# Reshaping a nanobody against a bacterial cold shock domain

A tryptophan sits on one strand of this target, a bacterial cold shock domain-containing protein. Phenylalanines, a tyrosine and a histidine lie on nearby strands, and the surrounding loops carry both lysines and acidic residues. Every structure and binding outcome here came from computer prediction, with nothing measured at the bench.

Target sequence: MSDRLNGIVKWFSNAKGYGFIQPDEGDDVFVHHADIEMDGYRTLTEGEAVTFELVDNGTKGPRAQAVRRA

Starting nanobody sequence: QVQLVESGGGLVQAGGSLRLSCAASGRTFGIEFMGWFRQAPGKEREFVAAIEWGDDITYYADSVKGRFTISRDNAKNTVYLQMNSLKPEDTAVYYCAAFSLADDDDDDDDFDLYWGQGTQVTVSS

Residues are numbered sequentially along each chain, with no antibody numbering scheme. Each candidate was built on the template, meaning the best design so far, and compared with it.

## Glu32 to Asp

Changing Glu32 to Asp in CDR1 left the binder no more or less sticky in the prediction. The shorter acid kept the salt bridge with the target's Lys16 and still lay against its Tyr18, now hydrogen bonding to that residue through the binder's backbone. Either length apparently reached the lysine, and the template stayed as it was.

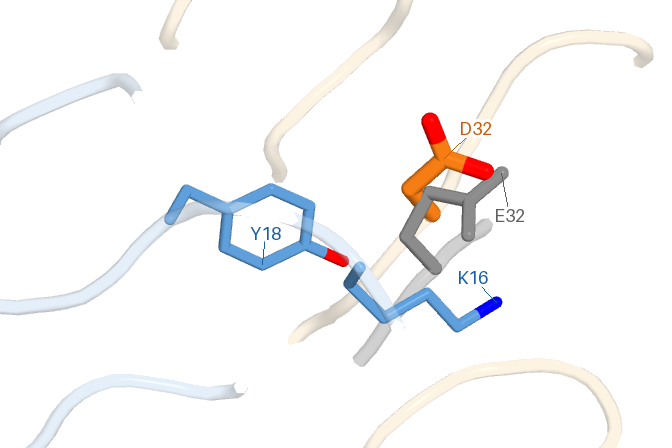
Glu32 to Asp beside the target's Lys16 and Tyr18, with the old side chain gray, the new one orange and target residues blue. The close-ups each come from a single predicted structure, whose polar contacts are dashed; the text follows the consensus of the predictions, so the two can differ.

## Trp53 to Phe and Phe99 to Tyr

With Trp53 changed to Phe in CDR2 and Phe99 to Tyr in CDR3, predicted affinity increased. Position 53 lost its backbone hydrogen bond to the target's Lys16. Tyr99, however, covered the target's Phe20 as well as Phe30, and the binder's Phe33 also reached Phe30. Broader aromatic packing was a plausible cause, though neither substitution was tested alone. Both entered the template.

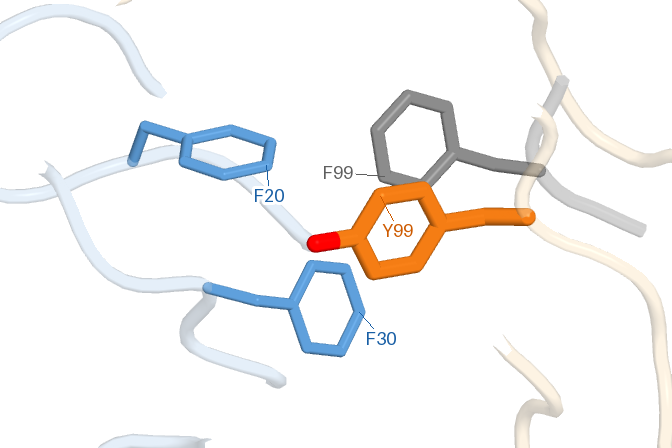
Phe99 to Tyr beside the target's Phe20 and Phe30.

## Ala50 to Met

Next came Ala50 to Met in CDR2, and modelled affinity worsened. The alanine had only grazed the target's Trp11, and with methionine the complex could not be placed reliably. There may have been too little room for a long side chain. Ala50 stayed.

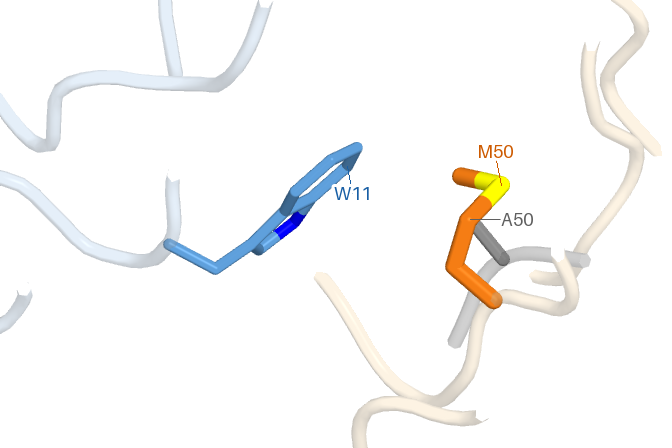
Ala50 to Met beside the target's Trp11.

## Glu52 to Asp and Asp109 to Ser

Pairing Glu52 to Asp in CDR2 with Asp109 to Ser in CDR3 was computed to be negative for binding. Asp52 gave up a hydrogen bond to the target's Ser13, gaining one to Tyr18 and a salt bridge with Lys16. The binder's Glu32 lost its own bridge to that lysine, so the charge pair had merely moved. Ser109 held the target's His32 and Arg63 but let go of Ala34. Neither substitution was kept.

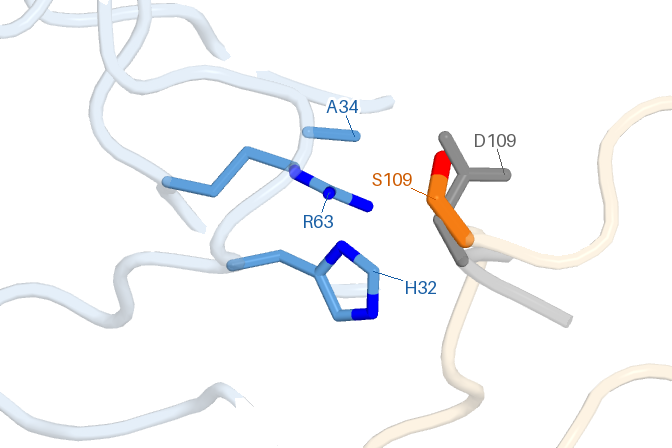
Asp109 to Ser beside the target's His32, Ala34 and Arg63.

## Asp107 to Ser

Against the template, the Asp107 to Ser candidate tied on predicted affinity. Neither side chain at this CDR3 position made lasting contact with the target, which probably explained why the charge was dispensable. The template was unchanged.

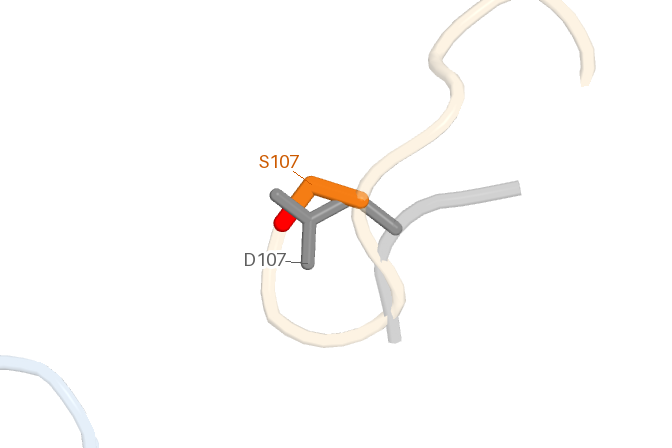
Asp107 to Ser, with no target residue near enough to be drawn.

## Leu113 to Glu

Replacing Leu113 with Glu in CDR3 made the binder neither more nor less sticky in the model. Leucine had brushed the target's loop from Thr59 to Gly61. Glutamate settled against Gly61, and the binder's Asp104 formed a salt bridge with the target's Lys60. These new contacts brought no net gain, and Leu113 remained.

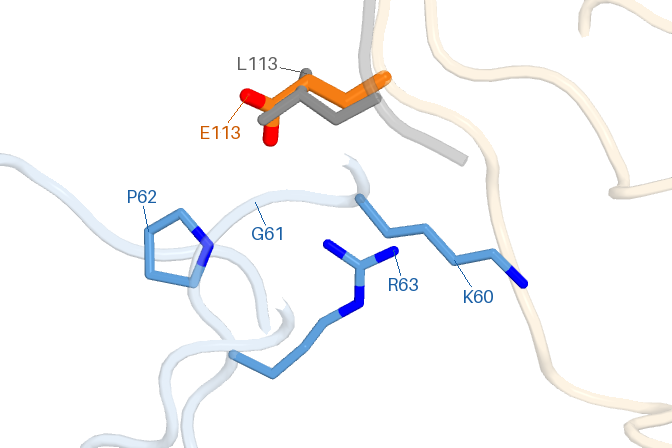
Leu113 to Glu beside the target's Lys60, Gly61, Pro62 and Arg63.

## Tyr59 to Leu and Phe111 to Ser

With Tyr59 changed to Leu in CDR2 and Phe111 to Ser in CDR3, predicted affinity fell sharply. Tyr59 had rested on the target's Trp11 and hydrogen bonded to Ser13, while Phe111 had covered the target's Tyr18, Phe30 and His32. Without the two rings, no dependable pose emerged. Either loss could have been responsible, and both rings were retained.

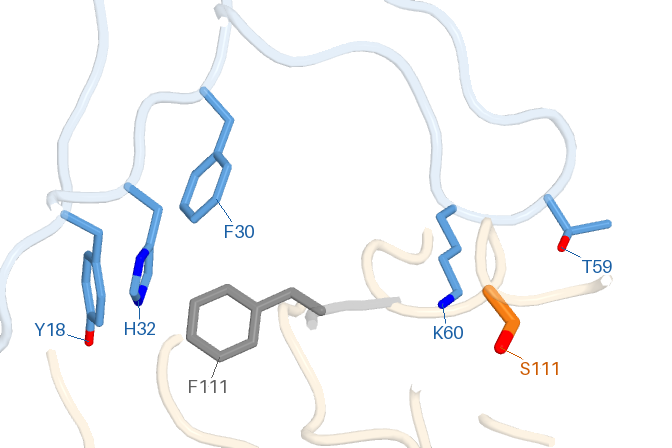
Phe111 to Ser, laid onto the earlier design's pose, beside the target's Tyr18, Phe30 and His32.

## Asp55 to Asn

After Asp55 to Asn in CDR2, modelled affinity held steady. The aspartate had only skimmed the target's Lys16, and the neutral amide skimmed Ala15 and Lys16. With no salt bridge to lose, removing the charge apparently cost little. The template kept Asp55.

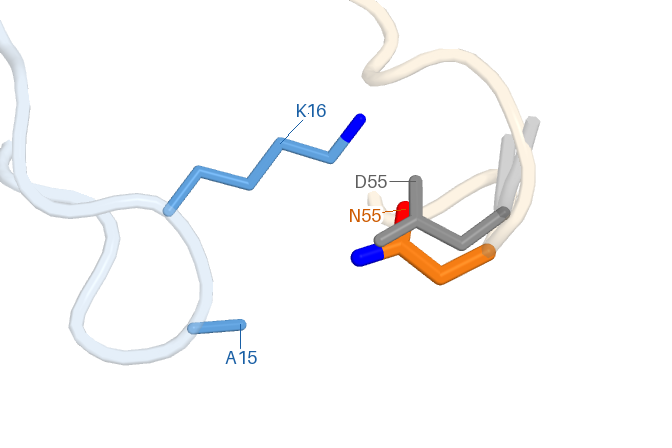
Asp55 to Asn beside the target's Ala15 and Lys16.

## Asp108 to Arg and Asp112 to Gln

Combining Asp108 to Arg with Asp112 to Gln, both in CDR3, came out negative for computed binding. Arg108 lost the aspartate's faint touch on the target's His32, and the binder's Asp109 slipped off that histidine too. Gln112 lay against the target's Lys60 but could offer it no opposite charge. Making the loop less acidic may have been unhelpful near Lys60 and Arg63 of the target. The pair was dropped.

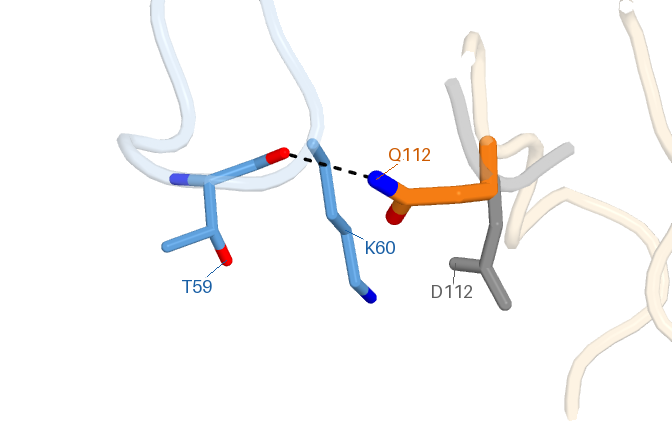
Asp112 to Gln beside the target's Thr59 and Lys60.

## Leu113 to Gln

The Leu113 to Gln candidate beat the template on predicted affinity. Where leucine had hardly reached the target, glutamine packed against its Lys60 and Gly61 and hydrogen bonded to the backbone of Lys60 and Pro62. An amide can donate hydrogen bonds to backbone carbonyls, which may explain why it helped where glutamate had not. The binder's Asp110 also gained a salt bridge with the target's Arg63, while Asp109 lost its backbone bond there. Gln113 joined the template.

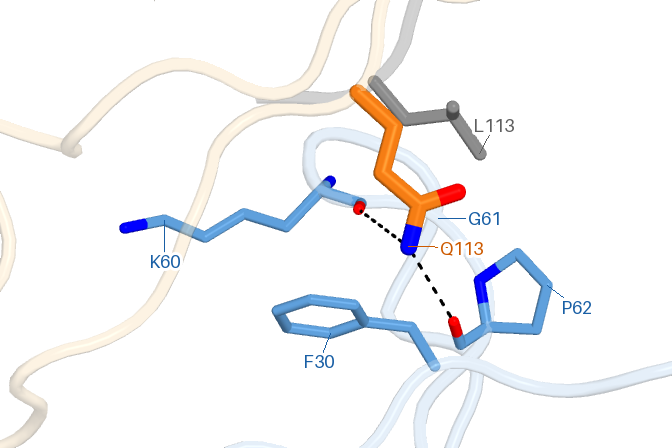
Leu113 to Gln beside the target's Phe30, Lys60, Gly61 and Pro62.

## Phe33 to Ile and Asp108 to Asn

Changing Phe33 to Ile in CDR1 and Asp108 to Asn in CDR3 rendered the binder far less sticky in the prediction. Phe33 had spanned the target's Tyr18, Phe20 and Phe30. Isoleucine touched Trp11 and Tyr18 but left both phenylalanines. Position 108 had no stable contact before or after, so the lost ring was the likelier cause, although the binder's Asp109 again came off the target's His32. Neither substitution was adopted.

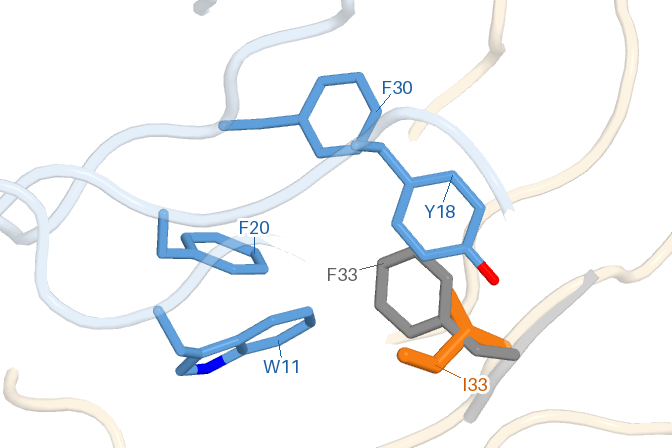
Phe33 to Ile beside the target's Trp11, Tyr18, Phe20 and Phe30.

## Tyr59 to Val and Gln113 to Ala

With Tyr59 changed to Val and Gln113 to Ala, expected affinity decreased steeply. In CDR2, valine still touched the target's Trp11 but no longer reached Ser13. In CDR3, alanine lost the packing and hydrogen bonds along the target's Lys60 to Pro62. Both side chains seemed too short for their partners, and the template stood.

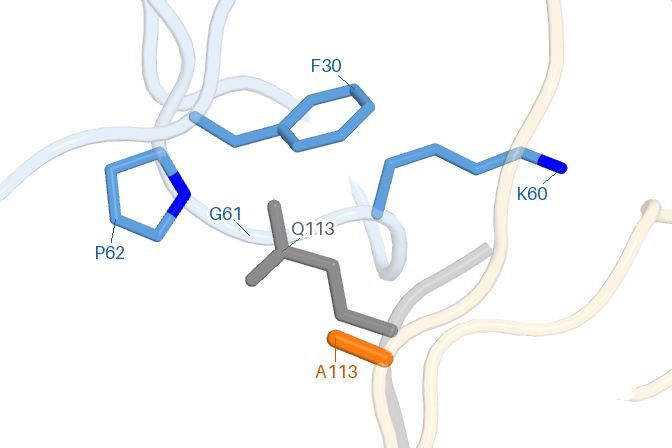
Gln113 to Ala beside the target's Phe30, Lys60, Gly61 and Pro62.

## Glu52 to Leu and Tyr99 to Trp

Glu52 to Leu in CDR2 was tried with Tyr99 to Trp in CDR3, and modelled affinity improved. Leu52 traded a hydrogen bond to the target's Ser13 for packing on Trp11, while Trp99 set a larger ring against the target's Phe20 and Phe30. Elsewhere, some polar contacts came and others went. Burying more nonpolar surface could account for the gain, though the credit could not be divided. Both were carried forward.

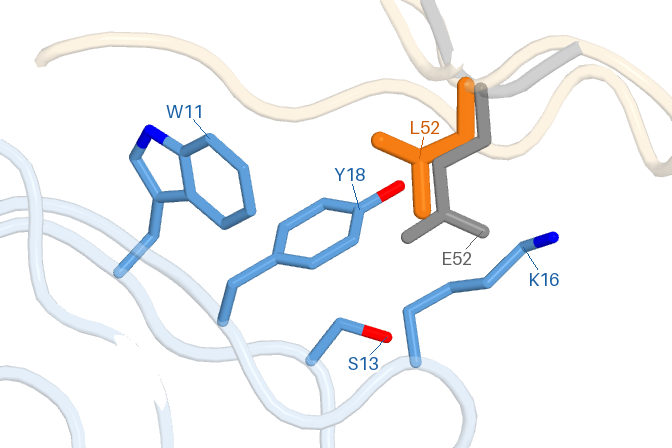
Glu52 to Leu beside the target's Trp11, Ser13, Lys16 and Tyr18.

## Trp99 to Phe and Asp112 to Tyr

Together, Trp99 to Phe and Asp112 to Tyr in CDR3 were strongly negative for computed binding. Trp99 had covered the target's Phe20 and Phe30, and Asp112 had formed a salt bridge with its Lys60 in this template. The candidate had no trustworthy pose. The starting design had docked with Phe99, which cast some suspicion on the bulky, uncharged Tyr112 without proving it responsible. Both were discarded.

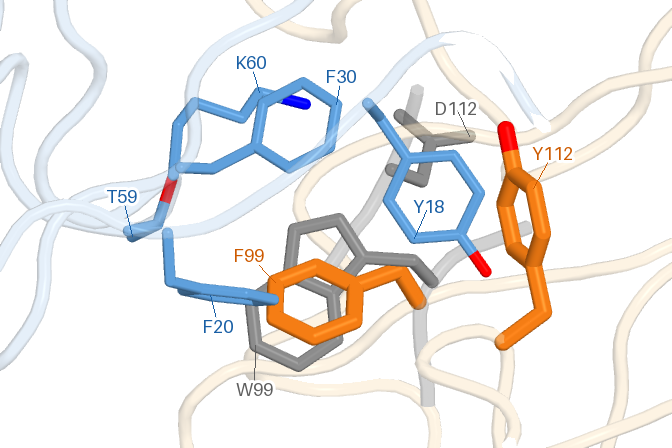
Trp99 to Phe and Asp112 to Tyr beside the target's Tyr18, Phe20, Phe30, Thr59 and Lys60.

## Glu32 to Asp and Ala102 to Val

The candidate with Glu32 to Asp in CDR1 and Ala102 to Val in CDR3 won on predicted affinity. Asp32 matched the glutamate's contacts with the target's Lys16 and Tyr18, and Val102, like alanine, only grazed its Lys60, so neither position explained the gain directly. The binder's Leu52 and Phe53 did pick up contacts with the target's Lys16. Asp32 alone had tied earlier, but on a different template, so valine could not be given the credit. Both were kept.

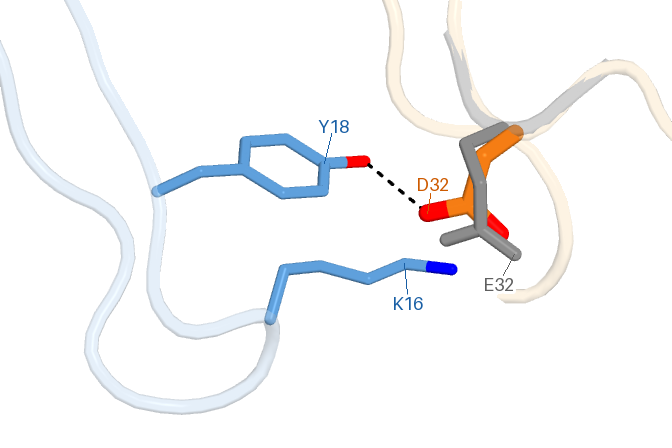
Glu32 to Asp beside the target's Lys16 and Tyr18.

## Tyr59 to Asp and Asp109 to Leu

Changing Tyr59 to Asp in CDR2 and Asp109 to Leu in CDR3 left the binder much less sticky in the model. Tyr59 had lain on the target's Trp11 and Ser13. Asp109 had lain on the target's His32 and Ala34, with a backbone hydrogen bond to Arg63. No reliable pose was found, perhaps because a small acid had replaced a packing ring and a greasy group had entered a polar patch. The template was retained.

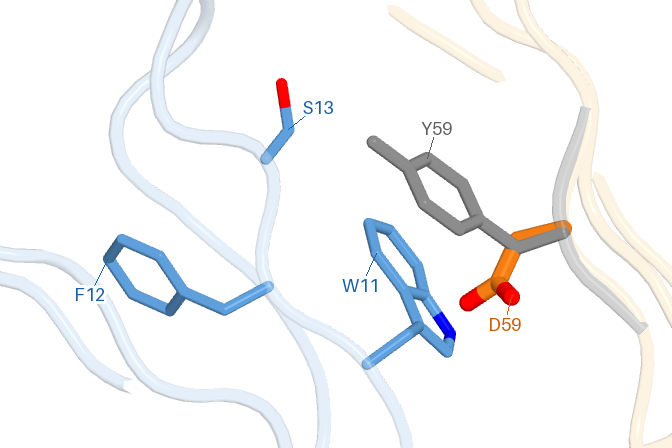
Tyr59 to Asp, laid onto the earlier design's pose, beside the target's Trp11, Phe12 and Ser13.

## Phe53 to Val and Asp110 to Glu

With Phe53 changed to Val in CDR2 and Asp110 to Glu in CDR3, predicted affinity dropped a long way. Val53 preserved the backbone hydrogen bond to the target's Lys16. Glu110 still touched the target's Lys60 but lost the salt bridge, suggesting that the acid's length mattered. That contact alone hardly explained so large a fall, and neither substitution was taken up.

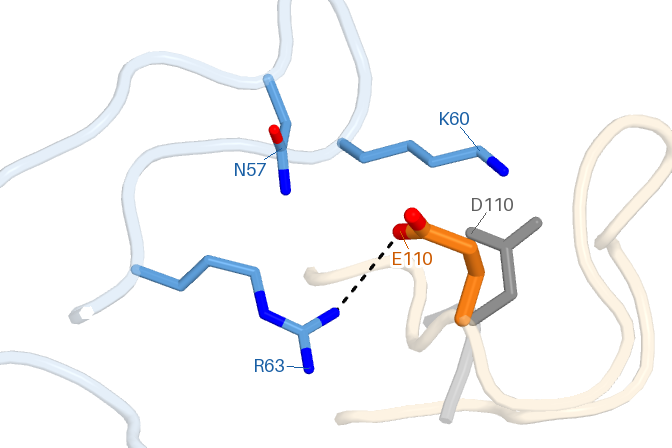
Asp110 to Glu beside the target's Asn57, Lys60 and Arg63.

## The resulting design

The best design carried Asp32, Leu52, Phe53, Trp99, Val102 and Gln113. It was predicted to bind far better than the starting nanobody, with a confidently modelled interface.

Final sequence: QVQLVESGGGLVQAGGSLRLSCAASGRTFGIDFMGWFRQAPGKEREFVAAILFGDDITYYADSVKGRFTISRDNAKNTVYLQMNSLKPEDTAVYYCAAWSLVDDDDDDDDFDQYWGQGTQVTVSS

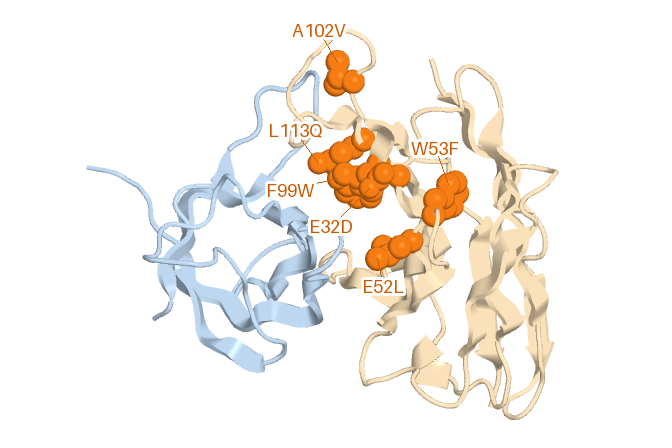
The final complex, with the target pale blue, the binder pale orange and side chains that differ from the start as orange spheres.

## What this target wants from a binder

The predictions favored rings and nonpolar side chains over the target's aromatic face. The binder's Phe33, Trp99 and Phe111 together covered the target's Tyr18, Phe20 and Phe30, while its Leu52, Tyr59 and framework Phe47 met Trp11. The framework also contributed, with Phe37 on the target's Phe20, Arg45 bonding through its backbone to Asp27 and Asp28, and Lys65 pairing with Glu46.

Around the rim, the predictions favored well-placed polar groups: an acid at binder position 32 for the target's Lys16, Asp109 beside His32 and Arg63, and Asp110 for Lys60. The clearest evidence from a single substitution supported a neutral amide at binder position 113, facing the backbone of the target's Lys60 to Pro62 loop. The binder's charges at 55 and 107 appeared dispensable.

The predictions disfavored methionine in place of the binder's Ala50. They also went against candidates that removed the rings at 33, 53, 59 or 111, or replaced the aspartates at 108, 109, 110 or 112. Those substitutions all came in pairs, so they mark positions to treat with caution without establishing the cost of each.